Side-chain replacements in a nanobody against a Flavobacteriales helix-turn-helix regulator

The target is a helix-turn-helix transcriptional regulator from Flavobacteriales.

Target sequence: MVDKIDFQKALGRRIKDLRETKNVSQAELAALCNFEKSNMNRIESGKTCPSSYTLYKISTALEVKLSEVTSVIS

Starting nanobody (VHH), numbered sequentially along the chain: EVQLVESGGGLVQPGGSLRLSCAASDYTSNIDLMGWYRQAPGKGREFVAAIYTSGSPAYADSVKGRFTISRDNSKNTVYLQMNSLRAEDTAVYYCAARESGGGGFGYWGQGTQVTVSS

In silico complex, binder last:
């Protein structure tokens, strides 16, 4: 079982990687998801654990499957 | 189908100002987010600013403090006030709109040229 903090960091890193692959800025993703940019930064840096609905919005905005966003443990 | 019409582009000196407008000409869709992207020669399209129906704005870091996005909900029109313009702001500026329930922007304008040159 992965520790919660390590899980949050892996998830944030995964989101950042997907966003950058799609050439979407952090500000753009936050705007598409109706998040404050600071909240998006906290998610990507692993400072918070986003809800499943938050992850769904991120996946939709990046045009990827939710499973791709949550694929943080191999 | 929503059609987006931009206006207000042109040639301006460094330090100058321009105001872009974008009107949605067909209201059969429920648009919840409108914004601006720009594309400089030889570069990819870059997010500039967006604004929700609620009036909540978002900006790229490169324009924050210099550009202001606003909207008129009664006309489904957004405006981009561009101040303190610099050569690096030279680009084709595209209006974009998202239908409620969509993930990204599904409607795009044809673009308006902004050139910042002495």
């Amino acid at each position: 079982m992965v520790d919660k903090i390590d899980f949050q960091k892996a998830l944030g890193r995964r989101i950042k990687d997907l966003r950058e692959t799609k050439n979407v800025s952090q500000a753009e993703l936050a705007a598409l998801c109706n998040f404050e940019k600071s909240n998006m930064n906290r998610i990507e840096s692993g400072k918070t654990c986003p809800s499943s609905y938050t992850l769904y919005k991120i996946s939709t905005a990046l045009e990827v499957k939710l499973s791709e966003v949550t694929s943080v443990i191999s | 189908e929503v059609q987006l019409v931009e206006s207000g582009g042109g040639l301006v000196q460094p330090g100058g100002s321009l105001r872009l407008s974008c009107a949605a000409s067909d209201y059969t869709s429920n648009i919840d987010l409108m914004g601006w992207y720009r594309q400089a020669p030889g570069k990819g399209r870059e997010f500039v600013a967006a604004i929700y129906t609620s009036g909540s704005p978002a900006y790229a870091d490169s324009v924050k403090g210099r550009f202001t996005i606003s909207r008129d909900n009664s006309k489904n029109t957004v405006y981009l006030q561009m101040n303190s313009l610099r050569a690096e702001d030279t680009a084709v500026y595209y209006c974009a709109a998202r239908e409620s329930g969509g993930g990204g922007f599904g409607y795009w304008g044809q673009g308006t040229q902004v050139t910042v040159s002495s």

All structures and effects on binding described here are computed predictions, and none has been tested by experiment.

(1) The first candidate changes the nanobody's Gly104 to Asp, and predicted affinity falls sharply. In the starting design, which serves as the current lead, this CDR3 glycine only grazes target Leu32. With aspartate there, the complex cannot be modeled reliably, so no new contacts can be assigned. The target's Glu63 lies nearby, and repulsion between the carboxylates is a plausible cause. Gly104 is kept.

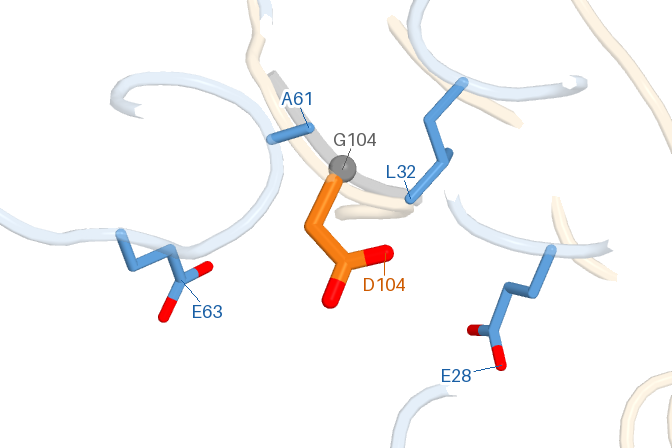
Gly104 to Asp near target Glu28, Leu32, Ala61 and Glu63, with the old side chain in gray, the new one in orange and target residues in blue. Here and below, any dashes link polar atoms that lie close in one sampled model; some don't hold up in repeat predictions, and the text doesn't count them.

(2) Replacing Leu33 with Trp in CDR1 brings a large fall in predicted affinity. The nanobody's leucine rests against Leu32 on a target helix, forming a compact hydrophobic contact, whereas the tryptophan candidate has no dependable binding geometry. Tryptophan is also hydrophobic, but its broad, rigid indole probably cannot fit the space that leucine occupies. The current lead is unchanged.

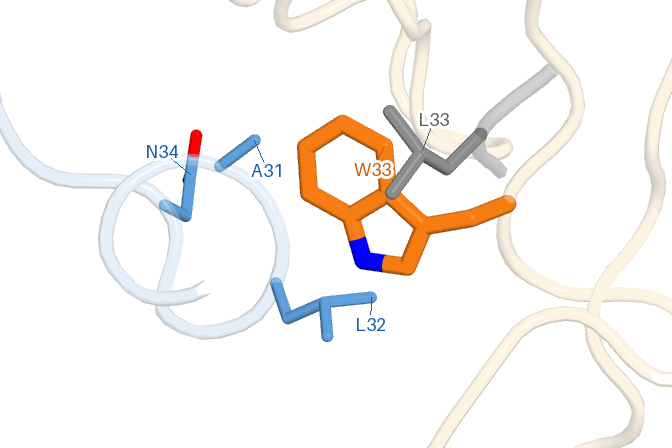
Leu33 to Trp, shown with target Ala31, Leu32 and Asn34.

(3) This candidate combines Arg98 to Glu with Gly104 to Asp, both in CDR3. Predicted affinity falls far below that of the current lead. Arg98 had donated a hydrogen bond to the backbone of target Leu32, which a glutamate carboxylate cannot do, and the candidate's placement on the target is uncertain. Because Asp104 alone already causes a large fall, the separate effect of Glu98 is unknown. Neither replacement is retained.

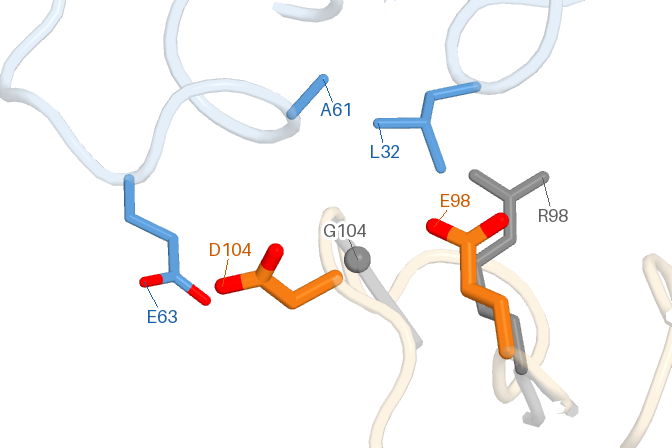
Arg98 to Glu and Gly104 to Asp, laid onto the earlier design's pose beside target Leu32, Ala61 and Glu63.

(4) With Gly103 changed to Pro, predicted affinity falls clearly, though less steeply than in the preceding candidates. The CDR3 glycine lies at the fringe of target Leu32, Thr60 and Ala61, while proline settles directly against Thr60. This closer contact does not explain the loss. One possibility is that the proline ring, which restricts the backbone and removes its amide hydrogen, disfavors the shape the loop needs. Gly103 stays.

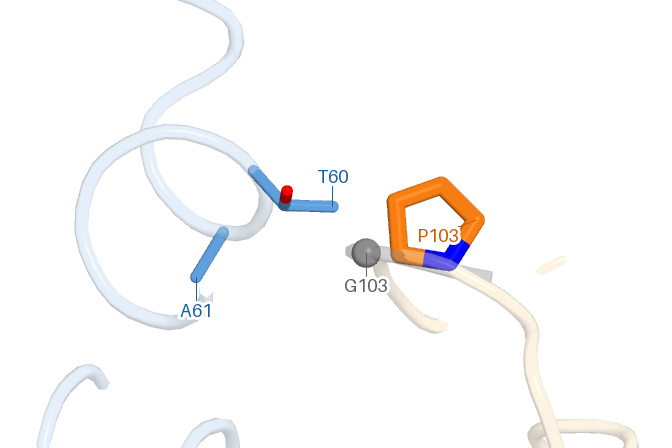
Gly103 to Pro next to target Thr60 and Ala61.

(5) Arg98 to Phe is tested alone, and the fall in predicted affinity is large. Phenylalanine cannot reproduce the arginine's hydrogen bond to the backbone of target Leu32, and no credible arrangement of the complex emerges. The lost bond need not be the whole reason: a bulky, entirely nonpolar ring may be a poor neighbor for an exposed peptide group. The current lead keeps Arg98.

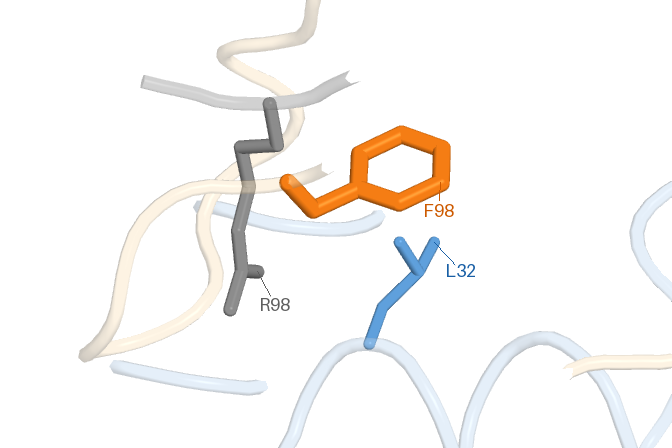
Arg98 to Phe beside target Leu32.

(6) Pairing Arg98 to Phe with Phe105 to Met also makes predicted affinity fall steeply. In the current lead both CDR3 residues engage target Leu32, the arginine by hydrogen bonding and the phenylalanine by nonpolar contact. The candidate cannot be positioned with any certainty. The flexible methionine does not rescue Phe98, but whether it would be tolerated alone remains open. Both replacements are dropped.

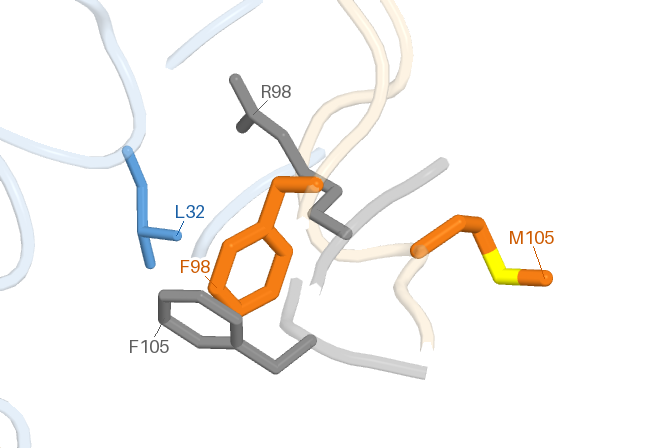
Arg98 to Phe and Phe105 to Met around target Leu32.

(7) When the nanobody's Leu33 becomes Phe, predicted affinity falls by a wide margin. The original contact with target Leu32 gives way to a model too uncertain to interpret. Phenylalanine is smaller than tryptophan yet fares similarly, which suggests that this site accommodates a branched aliphatic side chain much more readily than a flat aromatic ring. Leu33 is retained.

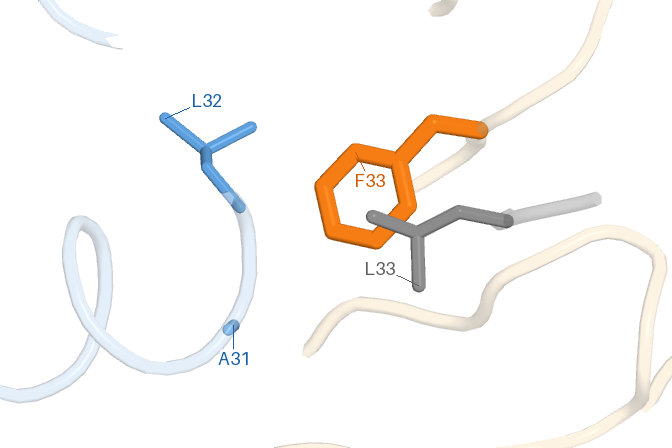
Leu33 to Phe, with target Ala31 and Leu32.

(8) The next candidate carries Tyr52 to Gly in CDR2 and Arg98 to Asn in CDR3, and its predicted affinity falls heavily. Tyr52 had leaned on target Asn34 and hydrogen-bonded to the backbone of Ala31, Leu32 and Asn34, where a target helix runs into a loop. Glycine removes that side chain entirely, and asparagine may be too short to reach target Leu32 as Arg98 does. No trustworthy complex results, and the loss cannot be divided between the replacements. The starting design remains the current lead.

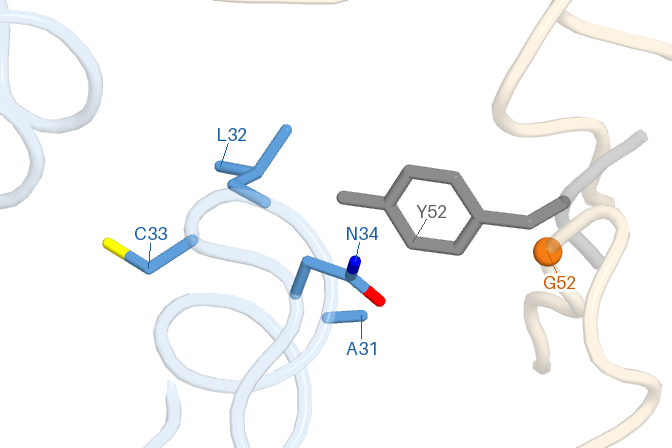
Tyr52 to Gly near target Ala31, Leu32, Cys33 and Asn34.

(9) Changing Gly104 to Arg makes predicted affinity rise. Where the nanobody's glycine merely brushed target Leu32, arginine lies against target Ala61 and Glu63 and hydrogen-bonds to the backbone of Ala61 and Leu62. These residues mark the end of a helix, where free backbone carbonyls and the acidic Glu63 should favor a long, positively charged donor. The contrast with aspartate at this position supports an electrostatic interpretation. This candidate becomes the current lead.

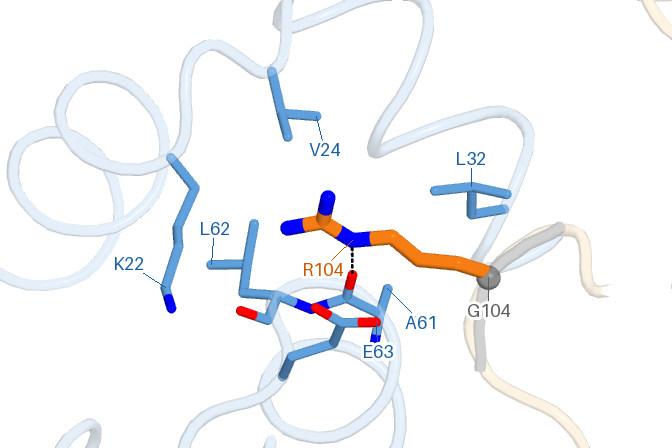
Gly104 to Arg among target Lys22, Val24, Leu32, Ala61, Leu62 and Glu63.

(10) Ala58 to Asn and Tyr59 to Met, made together in CDR2, leave predicted affinity about the same. Asn58 preserves the alanine's contact with target Ala31 and adds a hydrogen bond to the backbone of target Phe35. Met59, like the tyrosine, is only marginally in contact with target Ala27. Elsewhere, the nanobody's Tyr52 now rests on target Ala31, and its Arg104 forms a salt bridge with target Glu63. The added contacts bring no evident net gain, and the pair is not adopted.

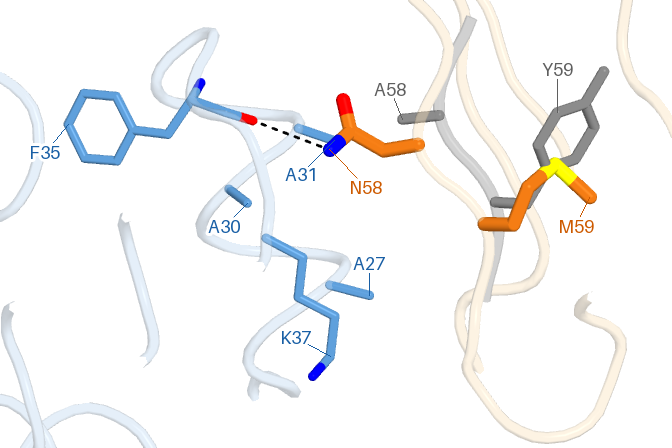
Ala58 to Asn and Tyr59 to Met, with target Ala27, Ala30, Ala31, Phe35 and Lys37.

(11) For Tyr52 to His, predicted affinity holds roughly steady. The smaller ring maintains contact with target Asn34 but gives up the tyrosine's hydrogen bonds to the backbone of target Ala31, Leu32 and Asn34. A salt bridge between nanobody Arg104 and target Glu63 appears as well. Either the tyrosine's bonds contribute little or their loss is offset. The current lead still carries Tyr52.

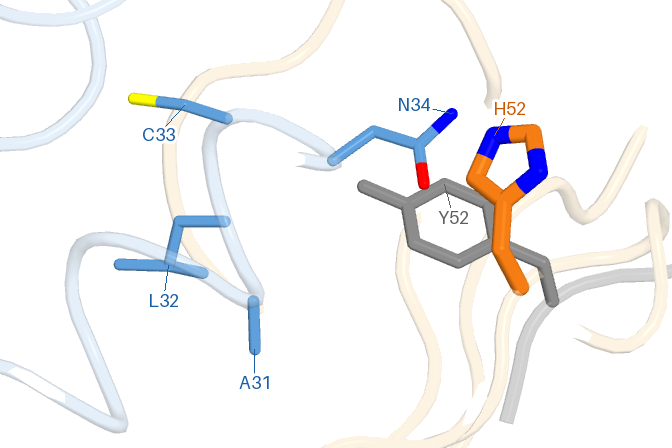
Tyr52 to His beside target Ala31, Leu32, Cys33 and Asn34.

(12) Tyr52 to His is now combined with Ser56 to Leu, and predicted affinity rises. His52 again touches target Asn34 without the tyrosine's hydrogen bonds. Ser56 had no consistent contact, but leucine extends from CDR2 across the target loop residues Asn34, Phe35 and Glu36. In CDR3, Arg98 draws against target Leu32, while Arg104 gains the salt bridge to target Glu63 and loses its bond to the Leu62 backbone. Since His52 alone makes little difference, the gain probably comes from the surface buried by Leu56, although leucine is not tested without histidine. Both replacements enter the current lead.

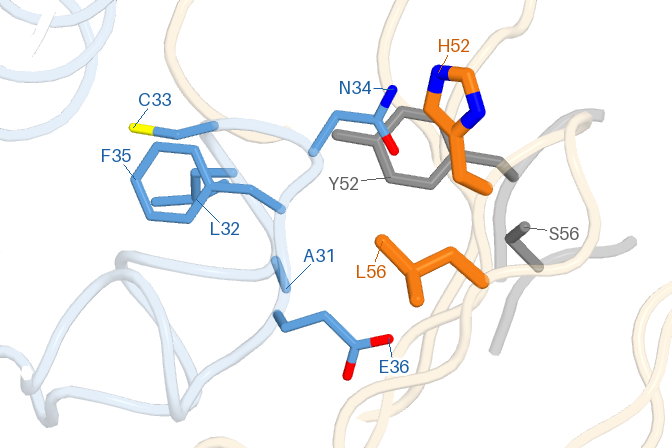
Tyr52 to His and Ser56 to Leu along target Ala31, Leu32, Cys33, Asn34, Phe35 and Glu36.

(13) Tyr59 to Met on its own produces no appreciable change in predicted affinity. Either side chain at this nanobody position only skims target Ala27. The position appears too peripheral for the exchange of an aromatic ring for a flexible thioether to matter, and Tyr59 is kept.

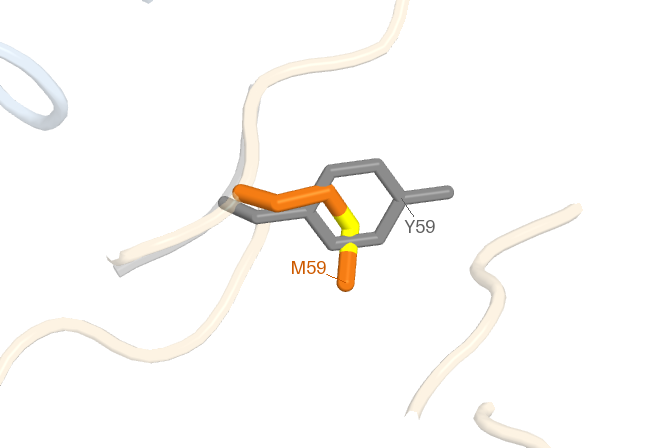
Tyr59 to Met, with no target residue close enough to be drawn.

(14) Predicted affinity stays essentially level when Arg98 is replaced by His. Histidine remains against target Leu32 but lacks the hydrogen bond to its backbone. Contact with target Ala31 is gained by the nanobody's Leu33 and lost by its Phe47. The arginine's bond is therefore dispensable in this background. Histidine may fare better than phenylalanine because it is smaller and polar, though the current lead has also acquired other contacts since that test. Arg98 remains in place.

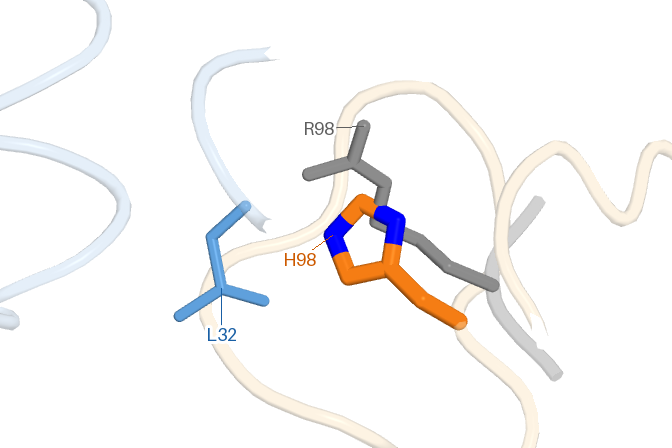
Arg98 to His against target Leu32.

(15) After replacement of Gly103 with Ser, predicted affinity is little changed. In place of the glycine's glancing contacts, serine meets target Thr60 and hydrogen-bonds to target Glu63. The nanobody's Leu33 also reaches target Ala31, and Arg104 recovers its bond to the backbone of target Leu62. These additions may simply balance the cost of displacing water and restraining the loop. Serine is tolerated where proline was not, but it is not carried forward.

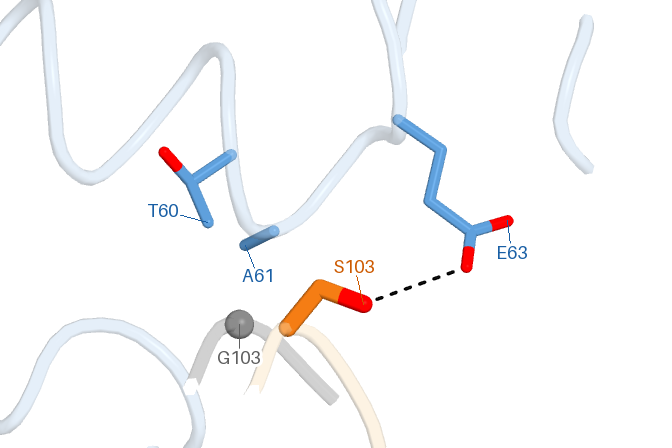
Gly103 to Ser near target Thr60, Ala61 and Glu63.

(16) Leu33 to Tyr causes predicted affinity to fall substantially. The tyrosine contacts target Ala31 instead of Leu32, and the disturbance spreads: nanobody residues Phe47, His52 and Leu56 lose their contacts with target Ala31, Asn34 and Phe35, respectively. This pattern suggests that the ring wedges the surfaces apart, consistent with the results for tryptophan and phenylalanine. The current lead keeps its leucine.

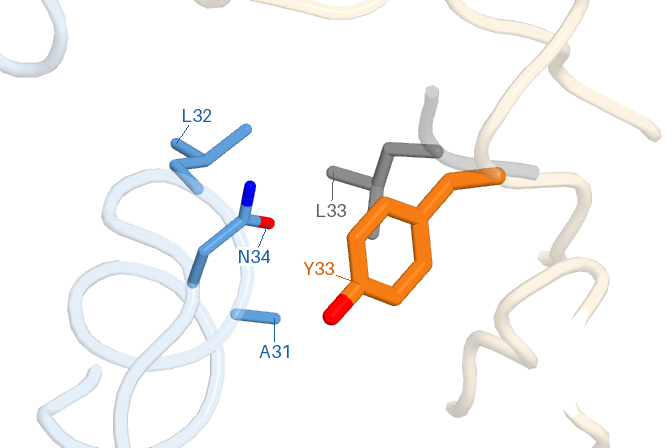
Leu33 to Tyr, shown with target Ala31, Leu32 and Asn34.

(17) With Ala58 to Asn as the sole replacement, predicted affinity rises. The nanobody's alanine touched only target Ala31; asparagine lies against both Ala30 and Ala31 and hydrogen-bonds to the backbone of target Phe35 and Lys37. Nanobody Leu33 also gains contact with target Ala31. An amide can both donate and accept hydrogen bonds, which plausibly suits this exposed stretch of backbone. Candidate 10 contained Asn58 without benefit, but it also had Met59 and lacked His52 and Leu56, so the gain may depend on neighboring residues. Asn58 joins the current lead.

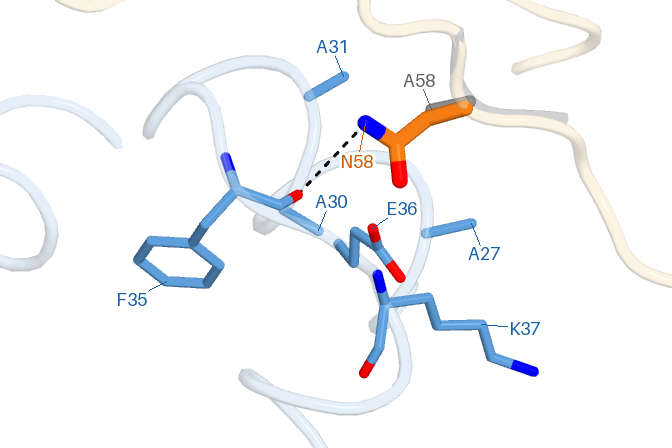
Ala58 to Asn among target Ala27, Ala30, Ala31, Phe35, Glu36 and Lys37.

The best design overall is candidate 17, which carries Tyr52 to His, Ser56 to Leu, Ala58 to Asn and Gly104 to Arg. Its predicted affinity is far above that of the starting nanobody, and its interface is modeled with confidence.

Final sequence: EVQLVESGGGLVQPGGSLRLSCAASDYTSNIDLMGWYRQAPGKGREFVAAIHTSGLPNYADSVKGRFTISRDNSKNTVYLQMNSLRAEDTAVYYCAARESGGGRFGYWGQGTQVTVSS

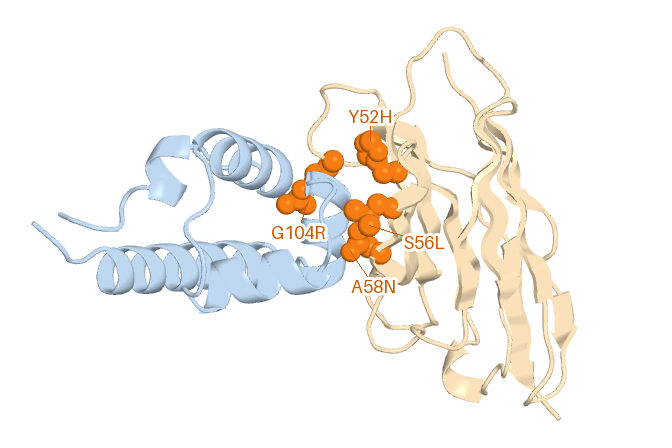
The final complex, with the target in pale blue, the nanobody in pale orange and the side chains that differ from the start as orange spheres.

The predictions favor a binder that fits closely around the target's helical Ala31 and Leu32, using a compact aliphatic leucine at position 33, supported by Phe105 and Arg98, for which histidine can substitute. Beside this core, framework Phe47 covers target Ala27, Glu28 and Ala31, Tyr37 hydrogen-bonds to target Glu28, and Asp61 pairs with target Lys37; these framework residues are never varied, so their importance is inferred from contacts alone.

The predicted gains lie around that core: a long, positive side chain at nanobody position 104 for the target's Ala61 backbone and Glu63, a hydrophobic one at 56 to cover target Asn34 and Phe35, with histidine at 52, and, in that setting, a small amide at 58 for the backbone of target Phe35 and Lys37. Positions 59 and 103 accept methionine and serine, respectively, without benefit. The models argue against aromatic rings at 33, phenylalanine at 98, proline at 103, aspartate at 104, and the combination of glycine at 52 with asparagine at 98.